Replacements in an antibody Fv against a Saccharomonospora zinc-finger domain-containing protein

The target is a zinc-finger domain-containing protein from Saccharomonospora.

Target sequence: MQRYLWQQAEGRRHAYDTARNPSPRAGESFTALCGQTVAPAPEDMIAGLWLAPTCHACEFQLAARVGWSRSELHRLRISQEGSTA

Starting Fv, with VH and VL each numbered sequentially: VH: QVQLQESGPGLVKPSETLSLTCTVSGGYVSSLSYAWGWIRQPPGKGLEWIGSIFPEGSTNYNPSLKSRVTISVDTSKNQFSLKMNSMTAADTAVYYCARGPVYPNRETGSYLFDVLQYWGQGTLVTVSS VL: QSALTQPPSVSGAPGQRVAISCTGSSANIGAGNFVHWYQQLPRTAPKLLIYGNSRRPSGVPDRFSGSQSGTSASLVITGLQPEDEADYFCQSYDNSSNSFVFGTGTKVTVL

Computed backbone of the complex, before any changes:
């Protein structure tokens, strides 16, 4: 099982740590890497329905945890979003 | 808003290698939650998927093209590229780059990639005989 | 790899309803893989119109709807407008070839 996974919830695709939130379920809150507490809707549990934009803070936190260099992280921060899905 | 723009030669001689680049703006090519694809369309005909590159750098290619296709990423330029060897007249087409979301496999970590949300404008490549 | 089969053309007057079929196989649509639809206006790139069989991306009018049953899918346009004149392609994932598979395309003509 992968350590970090993505889950669509509340209009964004959020990353989470499976060591802390092993199995997000519809209607149950989980804490994303960005620090937000979010809950998936039933349709968020169906693969192929994930067109929501990526949560930028989650992407940055994930990149940092998987060992991206300082320059790569800087480019990710300034290349930024993500305004519209 | 993400934008994709193809660039490269419009004319390629038979047997030579096509090299195309897709420049990404309003987004980041090394995103951990999207995959990037190349698709082509012969004039007046339908769409054919060429291949895709995933966040971890792995690739998946159309089996009929796999022996002559390479897709790669250049994070410093925010670009991904297509190389296709041994071009023939049958390869004349509009070439598109595209991006779509990936769907993680909990057990394997492999990504499912089955939809193309944003497309470039396309670039015509003519292979003259 | 086999293409998904679509009628070559359909036509309708403004305000009418048109439907476009998309027929696949047990290796793609029949395996439970989603069907997506793309609109290609003349001399432009394809644009995602319907995803996940029936969902509309933001900005797509509700006169476009999609459905799936068995090995087939359908795109319906109600209240047909002149700007809907375009080519329409269905697309799914084919498990046997591990590839994206597109439909043969349907030209919609508004009379």
């Amino acid at each position: 099982m992968q350590r970090y996974l993505w889950q669509q919830a509340e209009g964004r695709r959020h990353a989470y740590d499976t060591a802390r939130n092993p199995s997000p379920r519809a209607g149950e809150s989980f804490t994303a890497l960005c620090g937000q507490t979010v809950a998936p809707a039933p349709e968020d549990m169906i693969a192929g329905l994930w067109l929501a934009p990526t949560c930028h803070a989650c992407e940055f936190q994930l990149a940092a945890r998987v060992g991206w260099s300082r320059s790569e992280l800087h480019r990710l921060r300034i290349s930024q979003e993500g305004s519209t899905a | 808003q993400v934008q994709l723009q193809e660039s490269g030669p419009g004319l390629v001689k038979p047997s030579e290698t096509l090299s195309l680049t897709c420049t990404v703006s309003g987004g980041y090519v090394s995103s951990l939650s999207y995959a990037w694809g190349w698709i082509r369309q012969p004039p007046g005909k339908g769409l054919e998927w060429i291949g895709s590159i995933f966040p971890e750098g792995s690739t998946n290619y159309n089996p009929s093209l796999k022996s002559r296709v390479t897709i790669s990423v250049d994070t410093s330029k925010n670009q991904f590229s297509l190389k296709m060897n041994s071009m023939t007249a049958a390869d004349t087409a509009v070439y598109y780059c595209a991006r779509g979301p990936v769907y993680p496999n909990r057990e394997t970590g492999s990504y499912l990639f089955d939809v193309l949300q944003y497309w470039g404008q396309g670039t015509l490549v003519t292979v003259s005989s | 790899q086999s293409a998904l089969t679509q009628p070559p053309s359909v036509s309708g007057a403004p305000g009418q309803r048109v439907a476009i079929s998309c027929t696949g196989s047990s290796a793609n649509i029949g395996a439970g893989n989603f069907v997506h639809w793309y609109q290609q206006l003349p001399r432009t790139a394809p644009k995602l119109l319907i995803y996940g069989n029936s969902r509309r991306p933001s900005g797509v009018p509700d006169r476009f709807s999609g459905s799936q049953s068995g090995t087939s899918a359908s795109l319906v346009i109600t209240g047909l407008q002149p700007e809907d004149e375009a080519d329409y392609f269905c697309q799914s994932y084919d498990n046997s070839s591990n590839s994206f598979v597109f439909g043969t395309g349907t030209k919609v003509t508004v009379l």

All structures and outcomes described here are computed predictions, and none has been measured.

Design 1. VH Arg106→Thr is made in CDR-H3 of the starting Fv, the first parent. The arginine lies against target Met1, Leu5 and Ser23 and hydrogen-bonds to Tyr16 and the backbones of Gln2 and Pro22. The replacement is predicted to impair binding and is dropped. Threonine only grazes target Met1 and Leu5, probably because it is too short to reach the arginine's more distant partners.

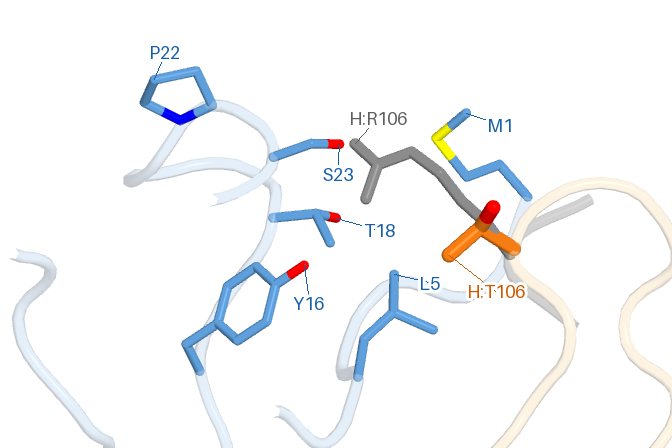
VH Arg106→Thr with target Met1, Leu5, Tyr16, Pro22 and Ser23, showing the old side chain in gray, the new one in orange and target residues in blue. In every panel, a dashed line is a polar contact in that particular model; the text counts only contacts that most of the models share.

Design 2. VH Thr108→Ile/Gly109→Asp alters CDR-H3 residues that both brush target Gln2. The design comes out far behind the parent in the prediction. It cannot be placed reliably on the target, so contacts offer no explanation and neither replacement can be singled out.

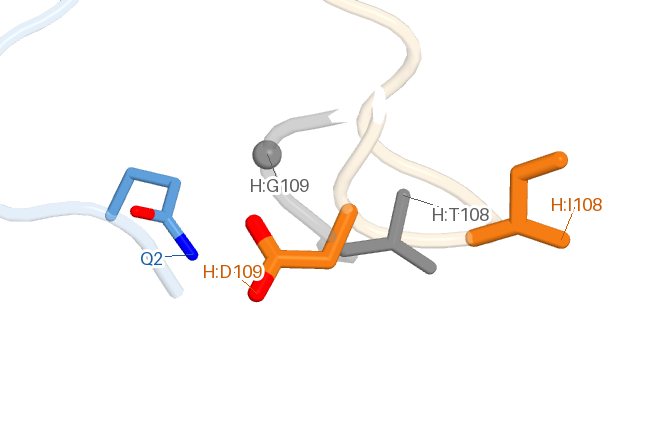
VH Thr108→Ile/Gly109→Asp, overlaid on the parent's pose, with target Gln2.

Design 3. VH Gly26→Tyr/Tyr28→Glu changes CDR-H1, where Gly26 skims target Glu81 and Gly82, and Tyr28 rests on target Leu76 and Ser79. The pair is predicted to impair binding severely. No dependable binding geometry emerges. A carboxylate may suit the leucine surface poorly, although added bulk at VH position 26 could also be responsible.

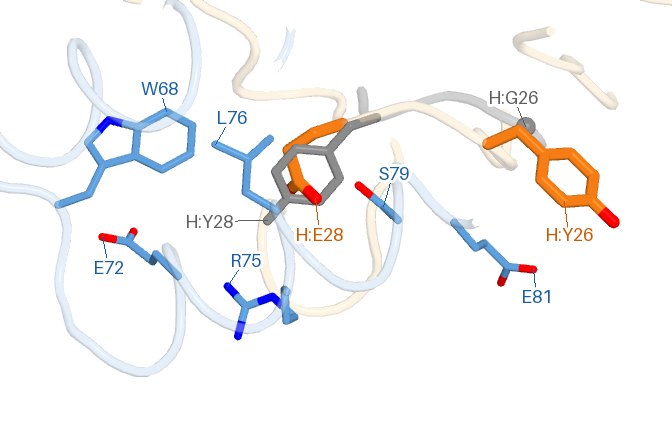
VH Gly26→Tyr/Tyr28→Glu with target Trp68, Arg75, Leu76, Ser79 and Glu81.

Design 4. VL Arg55→Tyr replaces a CDR-H2 residue that leans on target Leu49. In the prediction, this design falls behind the parent. Tyrosine still meets that leucine, so the local contact does not explain the result. The cost may be indirect, since VH Arg106 loses target Met1 and Gln2 while gaining a hydrogen bond to Gln7.

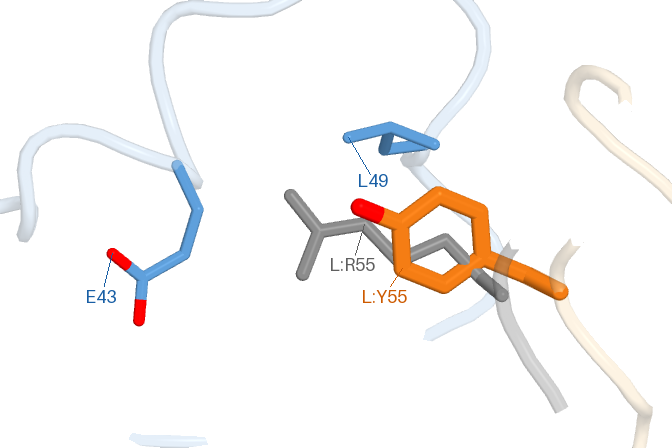
VL Arg55→Tyr with target Glu43 and Leu49.

Design 5. VH Pro101→Ser/Tyr103→Glu lies in CDR-H3. Pro101 contacts target Leu51, while Tyr103 covers target Ala47, Gly48 and Trp50 and hydrogen-bonds to the Gly48 backbone. Predicted binding is greatly impaired, and the Fv's placement becomes uncertain. Polar side chains plausibly match this largely nonpolar target loop badly, but the two effects cannot be separated.

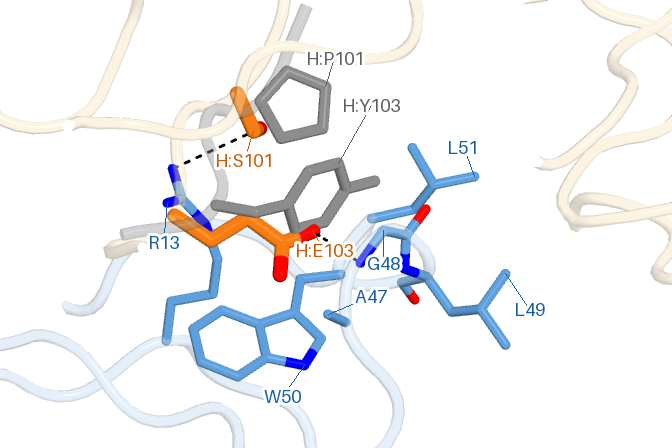
VH Pro101→Ser/Tyr103→Glu with target Arg13 and Ala47 to Leu51.

Design 6. VH Ser30→Arg lengthens a CDR-H1 side chain that sits against target Trp68. The replacement is predicted to improve binding, and this design becomes the parent. Arginine keeps the tryptophan contact and forms a salt bridge with target Glu72. The charge pair likely outweighs the loss of a hydrogen bond between VH Ser31 and target Glu59.

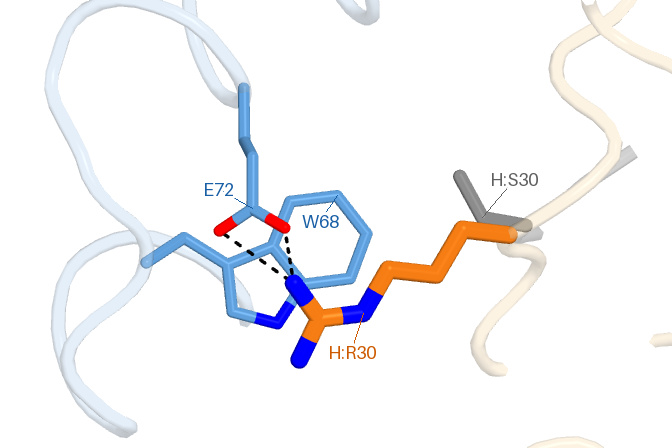
VH Ser30→Arg with target Trp68 and Glu72.

Design 7. VH Ser33→Gly trims a CDR-H1 residue that touches target Trp6, hydrogen-bonds to Thr54 and uses its backbone to bond to Arg13. The design comes out ahead in the prediction, and the glycine is carried forward. The backbone bond survives, VH Ser31 regains target Glu59, and VL Leu48 and Pro57 meet target Leu51, although VH Leu32 and Tyr34 lose some hydrogen bonding. Removing the side chain may let the Fv settle more comfortably on the target.

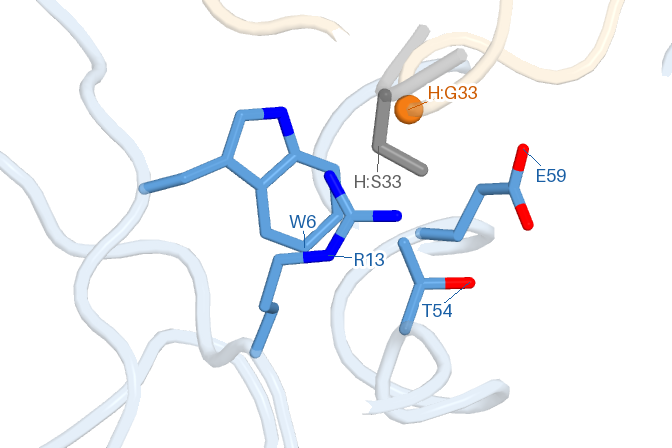
VH Ser33→Gly with target Trp6, Arg13, Thr54 and Glu59.

Design 8. VL Gly52→Tyr adds a ring where CDR-H2 makes only glancing contact with target Leu49. The prediction puts this design far behind the parent. Tyrosine lies against target Ile46, Gly48 and Leu49, so lost contacts do not explain the result. The ring may crowd the target loop, or the binder's backbone may need glycine here.

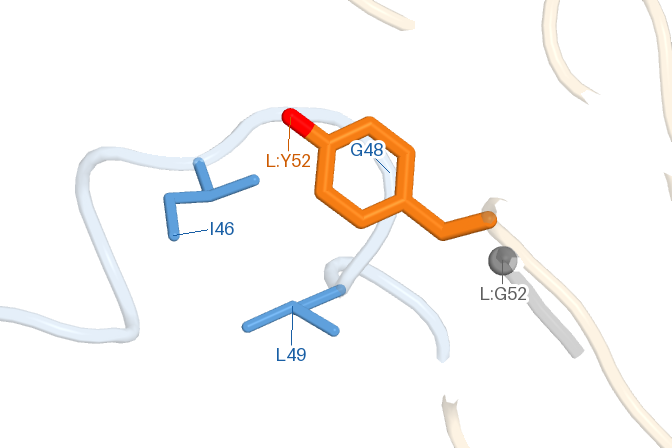
VL Gly52→Tyr with target Ile46, Gly48 and Leu49.

Design 9. VH Tyr34→Asp/Pro101→Ser spans CDR-H1 and CDR-H3. Tyr34 rests against and hydrogen-bonds to target Arg13 and Thr54, and Pro101 contacts target Leu51. Together the replacements are predicted to impair binding greatly. Both new residues engage target Arg13, aspartate through a salt bridge and serine through a hydrogen bond. These polar links apparently fail to repay the packing lost with the two rings.

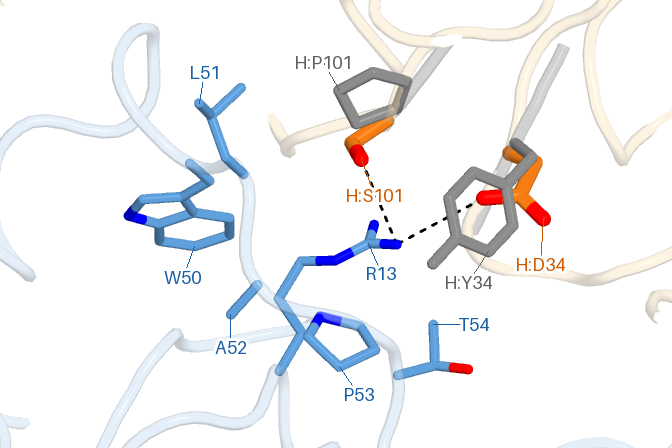
VH Tyr34→Asp/Pro101→Ser with target Arg13 and Trp50 to Thr54.

Design 10. VH Pro101→Arg changes only the proline beside target Leu51. The design ends up far behind in the prediction. Arginine gives up the leucine and lies against target Arg13, bringing like charges together. Since both designs with serine here also fared poorly, proline's nonpolar contact or its rigidity probably matters beyond any repulsion.

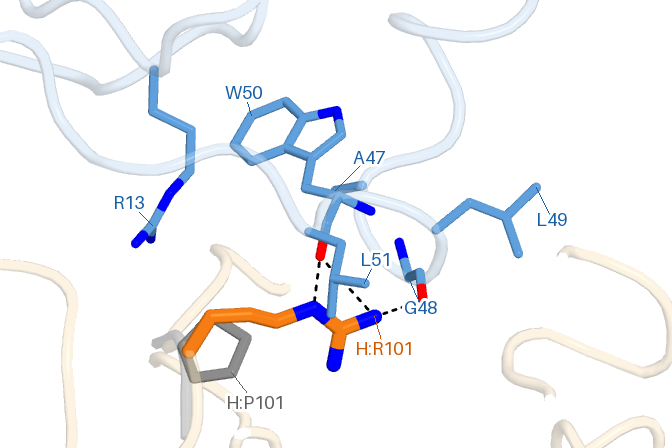
VH Pro101→Arg with target Arg13 and Ala47 to Leu51.

Design 11. VL Arg55→Asn shortens the side chain resting on target Leu49. Predicted binding is essentially unchanged, and the parent is retained. Asparagine hardly reaches the leucine, suggesting that neither this contact nor the positive charge contributes much. The penalty for tyrosine in design 4 may therefore reflect its bulk.

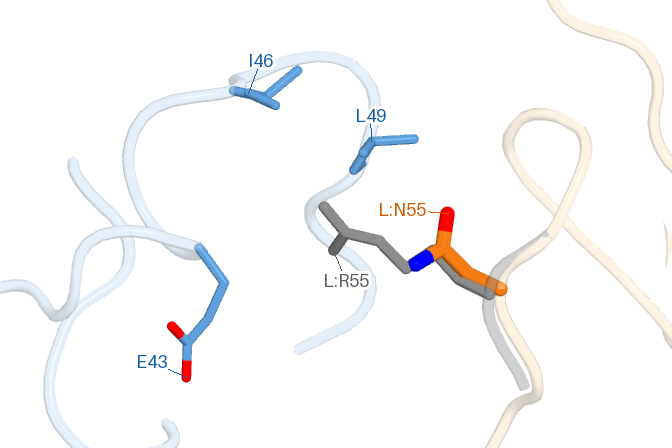
VL Arg55→Asn with target Glu43, Ile46 and Leu49.

Design 12. VH Tyr28→Met replaces a ring that, in the current parent, lies on target Trp68, Arg75 and Leu76. This is predicted to impair binding. Methionine reaches the same residues, though VL Leu48 and Pro57 lose target Leu51. A rigid aromatic ring may fit this mostly helical surface better than a flexible chain, which is also consistent with design 3.

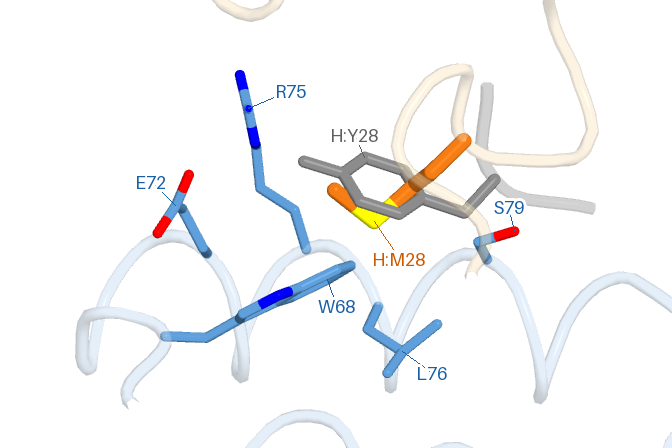
VH Tyr28→Met with target Trp68, Glu72, Arg75, Leu76 and Ser79.

Design 13. VH Gln117→Met alters a CDR-H3 residue that touches target Leu51 and hydrogen-bonds to its backbone. The design comes out about level in the prediction and is not adopted. Methionine keeps the packing without the hydrogen bond, so that bond seems dispensable.

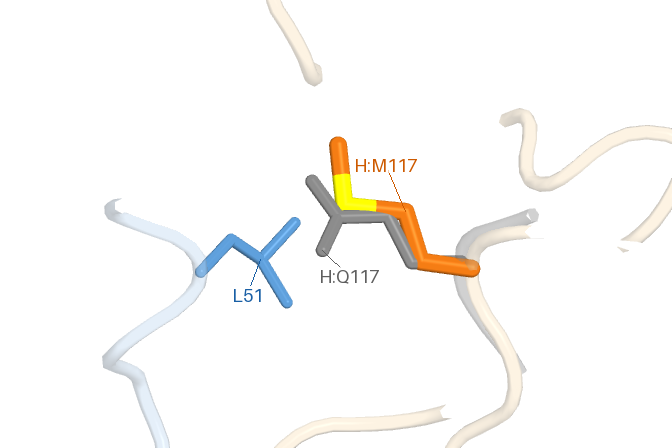
VH Gln117→Met with target Leu51.

Design 14. VH Arg30→Tyr exchanges the residue that contacts target Trp68 and pairs with Glu72. The prediction places it behind the parent. Tyrosine retains the tryptophan contact but cannot form the salt bridge, the likely source of the loss. Hydrogen bonds from VH Leu32 to target Glu59 and from VH Arg106 to target Tyr16 also disappear.

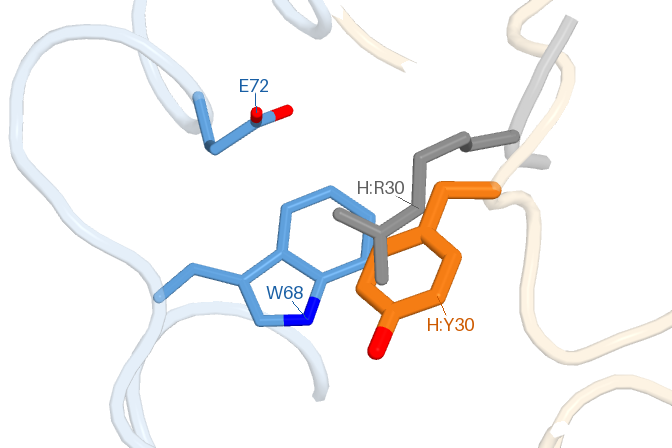
VH Arg30→Tyr with target Trp68 and Glu72.

Design 15. VH Phe113→Val/Asp114→Ser changes CDR-H3 residues with no persistent target contact. The pair is predicted to improve binding and is carried forward. Valine still makes no lasting contact, while serine meets target Gly48. Backbone hydrogen bonds also form from VH Gly27 and Tyr28 to target Ser79, and from VH Leu32 to target Trp6. Less bulk or the removal of a charge may improve the seating, but neither replacement is tested alone.

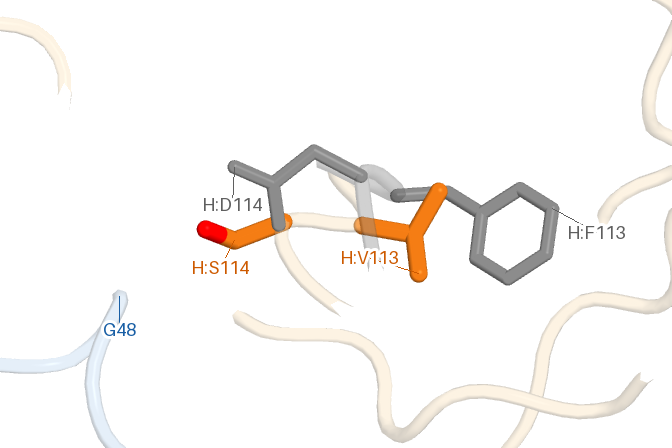
VH Phe113→Val/Asp114→Ser with target Gly48.

Design 16. VH Arg30→Leu puts an aliphatic side chain in place of the arginine that spans target Trp68 and Glu72. This design comes out behind in the prediction, and the parent stands. Leucine keeps the tryptophan contact and loses the salt bridge, with no changes elsewhere, supporting the inference that the charge pair gives arginine its advantage.

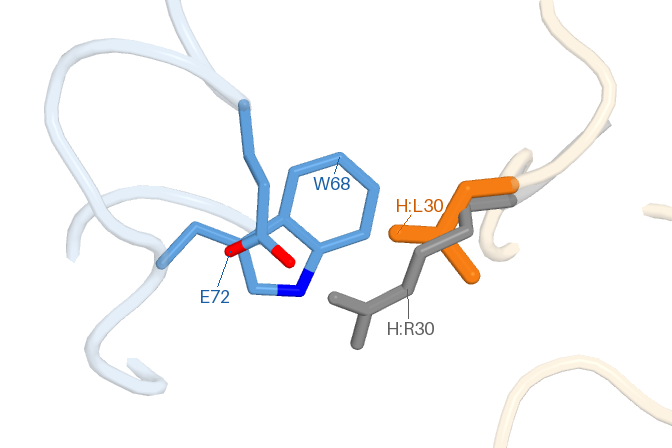
VH Arg30→Leu with target Trp68 and Glu72.

The best overall is design 15, which carries VH Ser30→Arg/Ser33→Gly/Phe113→Val/Asp114→Ser. It comes out far ahead of the starting Fv in the prediction, and its interface is modelled with confidence.

Final sequence: VH: QVQLQESGPGLVKPSETLSLTCTVSGGYVRSLGYAWGWIRQPPGKGLEWIGSIFPEGSTNYNPSLKSRVTISVDTSKNQFSLKMNSMTAADTAVYYCARGPVYPNRETGSYLVSVLQYWGQGTLVTVSS VL: QSALTQPPSVSGAPGQRVAISCTGSSANIGAGNFVHWYQQLPRTAPKLLIYGNSRRPSGVPDRFSGSQSGTSASLVITGLQPEDEADYFCQSYDNSSNSFVFGTGTKVTVL

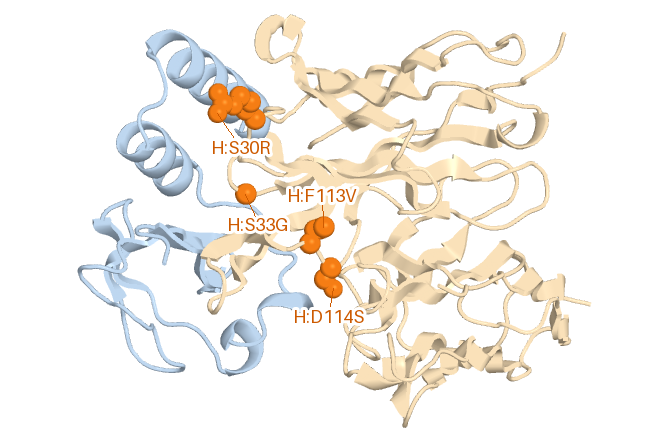
The final complex, with the target in pale blue, the Fv in pale orange and side chains that differ from the start as orange spheres.

The predictions favor an interface carried mainly by CDR-H1 and CDR-H3. In CDR-H1, they prefer an aromatic ring at VH position 28 against target Trp68, Arg75 and Leu76, a long positive side chain at VH position 30 to pair with target Glu72, and glycine over serine at VH position 33. VH Tyr34, replaced only as part of a pair, covers target Arg13 and Thr54. VH Leu32, never varied, sits against target Leu62, Ala63 and Trp68.

In CDR-H3, the favored design keeps VH Pro101 and Tyr103 against the nonpolar target loop from Ala47 to Leu51, with the clearer evidence for proline. It also keeps the long VH Arg106 reaching target Tyr16, and has smaller, neutral residues at VH positions 113 and 114. Methionine is tolerated at VH position 117, as is asparagine at VL position 55.

The predictions disfavor bulky rings at VL positions 52 and 55, and a positive side chain at VH position 101 beside target Arg13. Every design that adds an acidic residue falls far behind in predicted binding, although each also carries a second replacement. A new salt bridge appears worthwhile when it preserves the packing already present.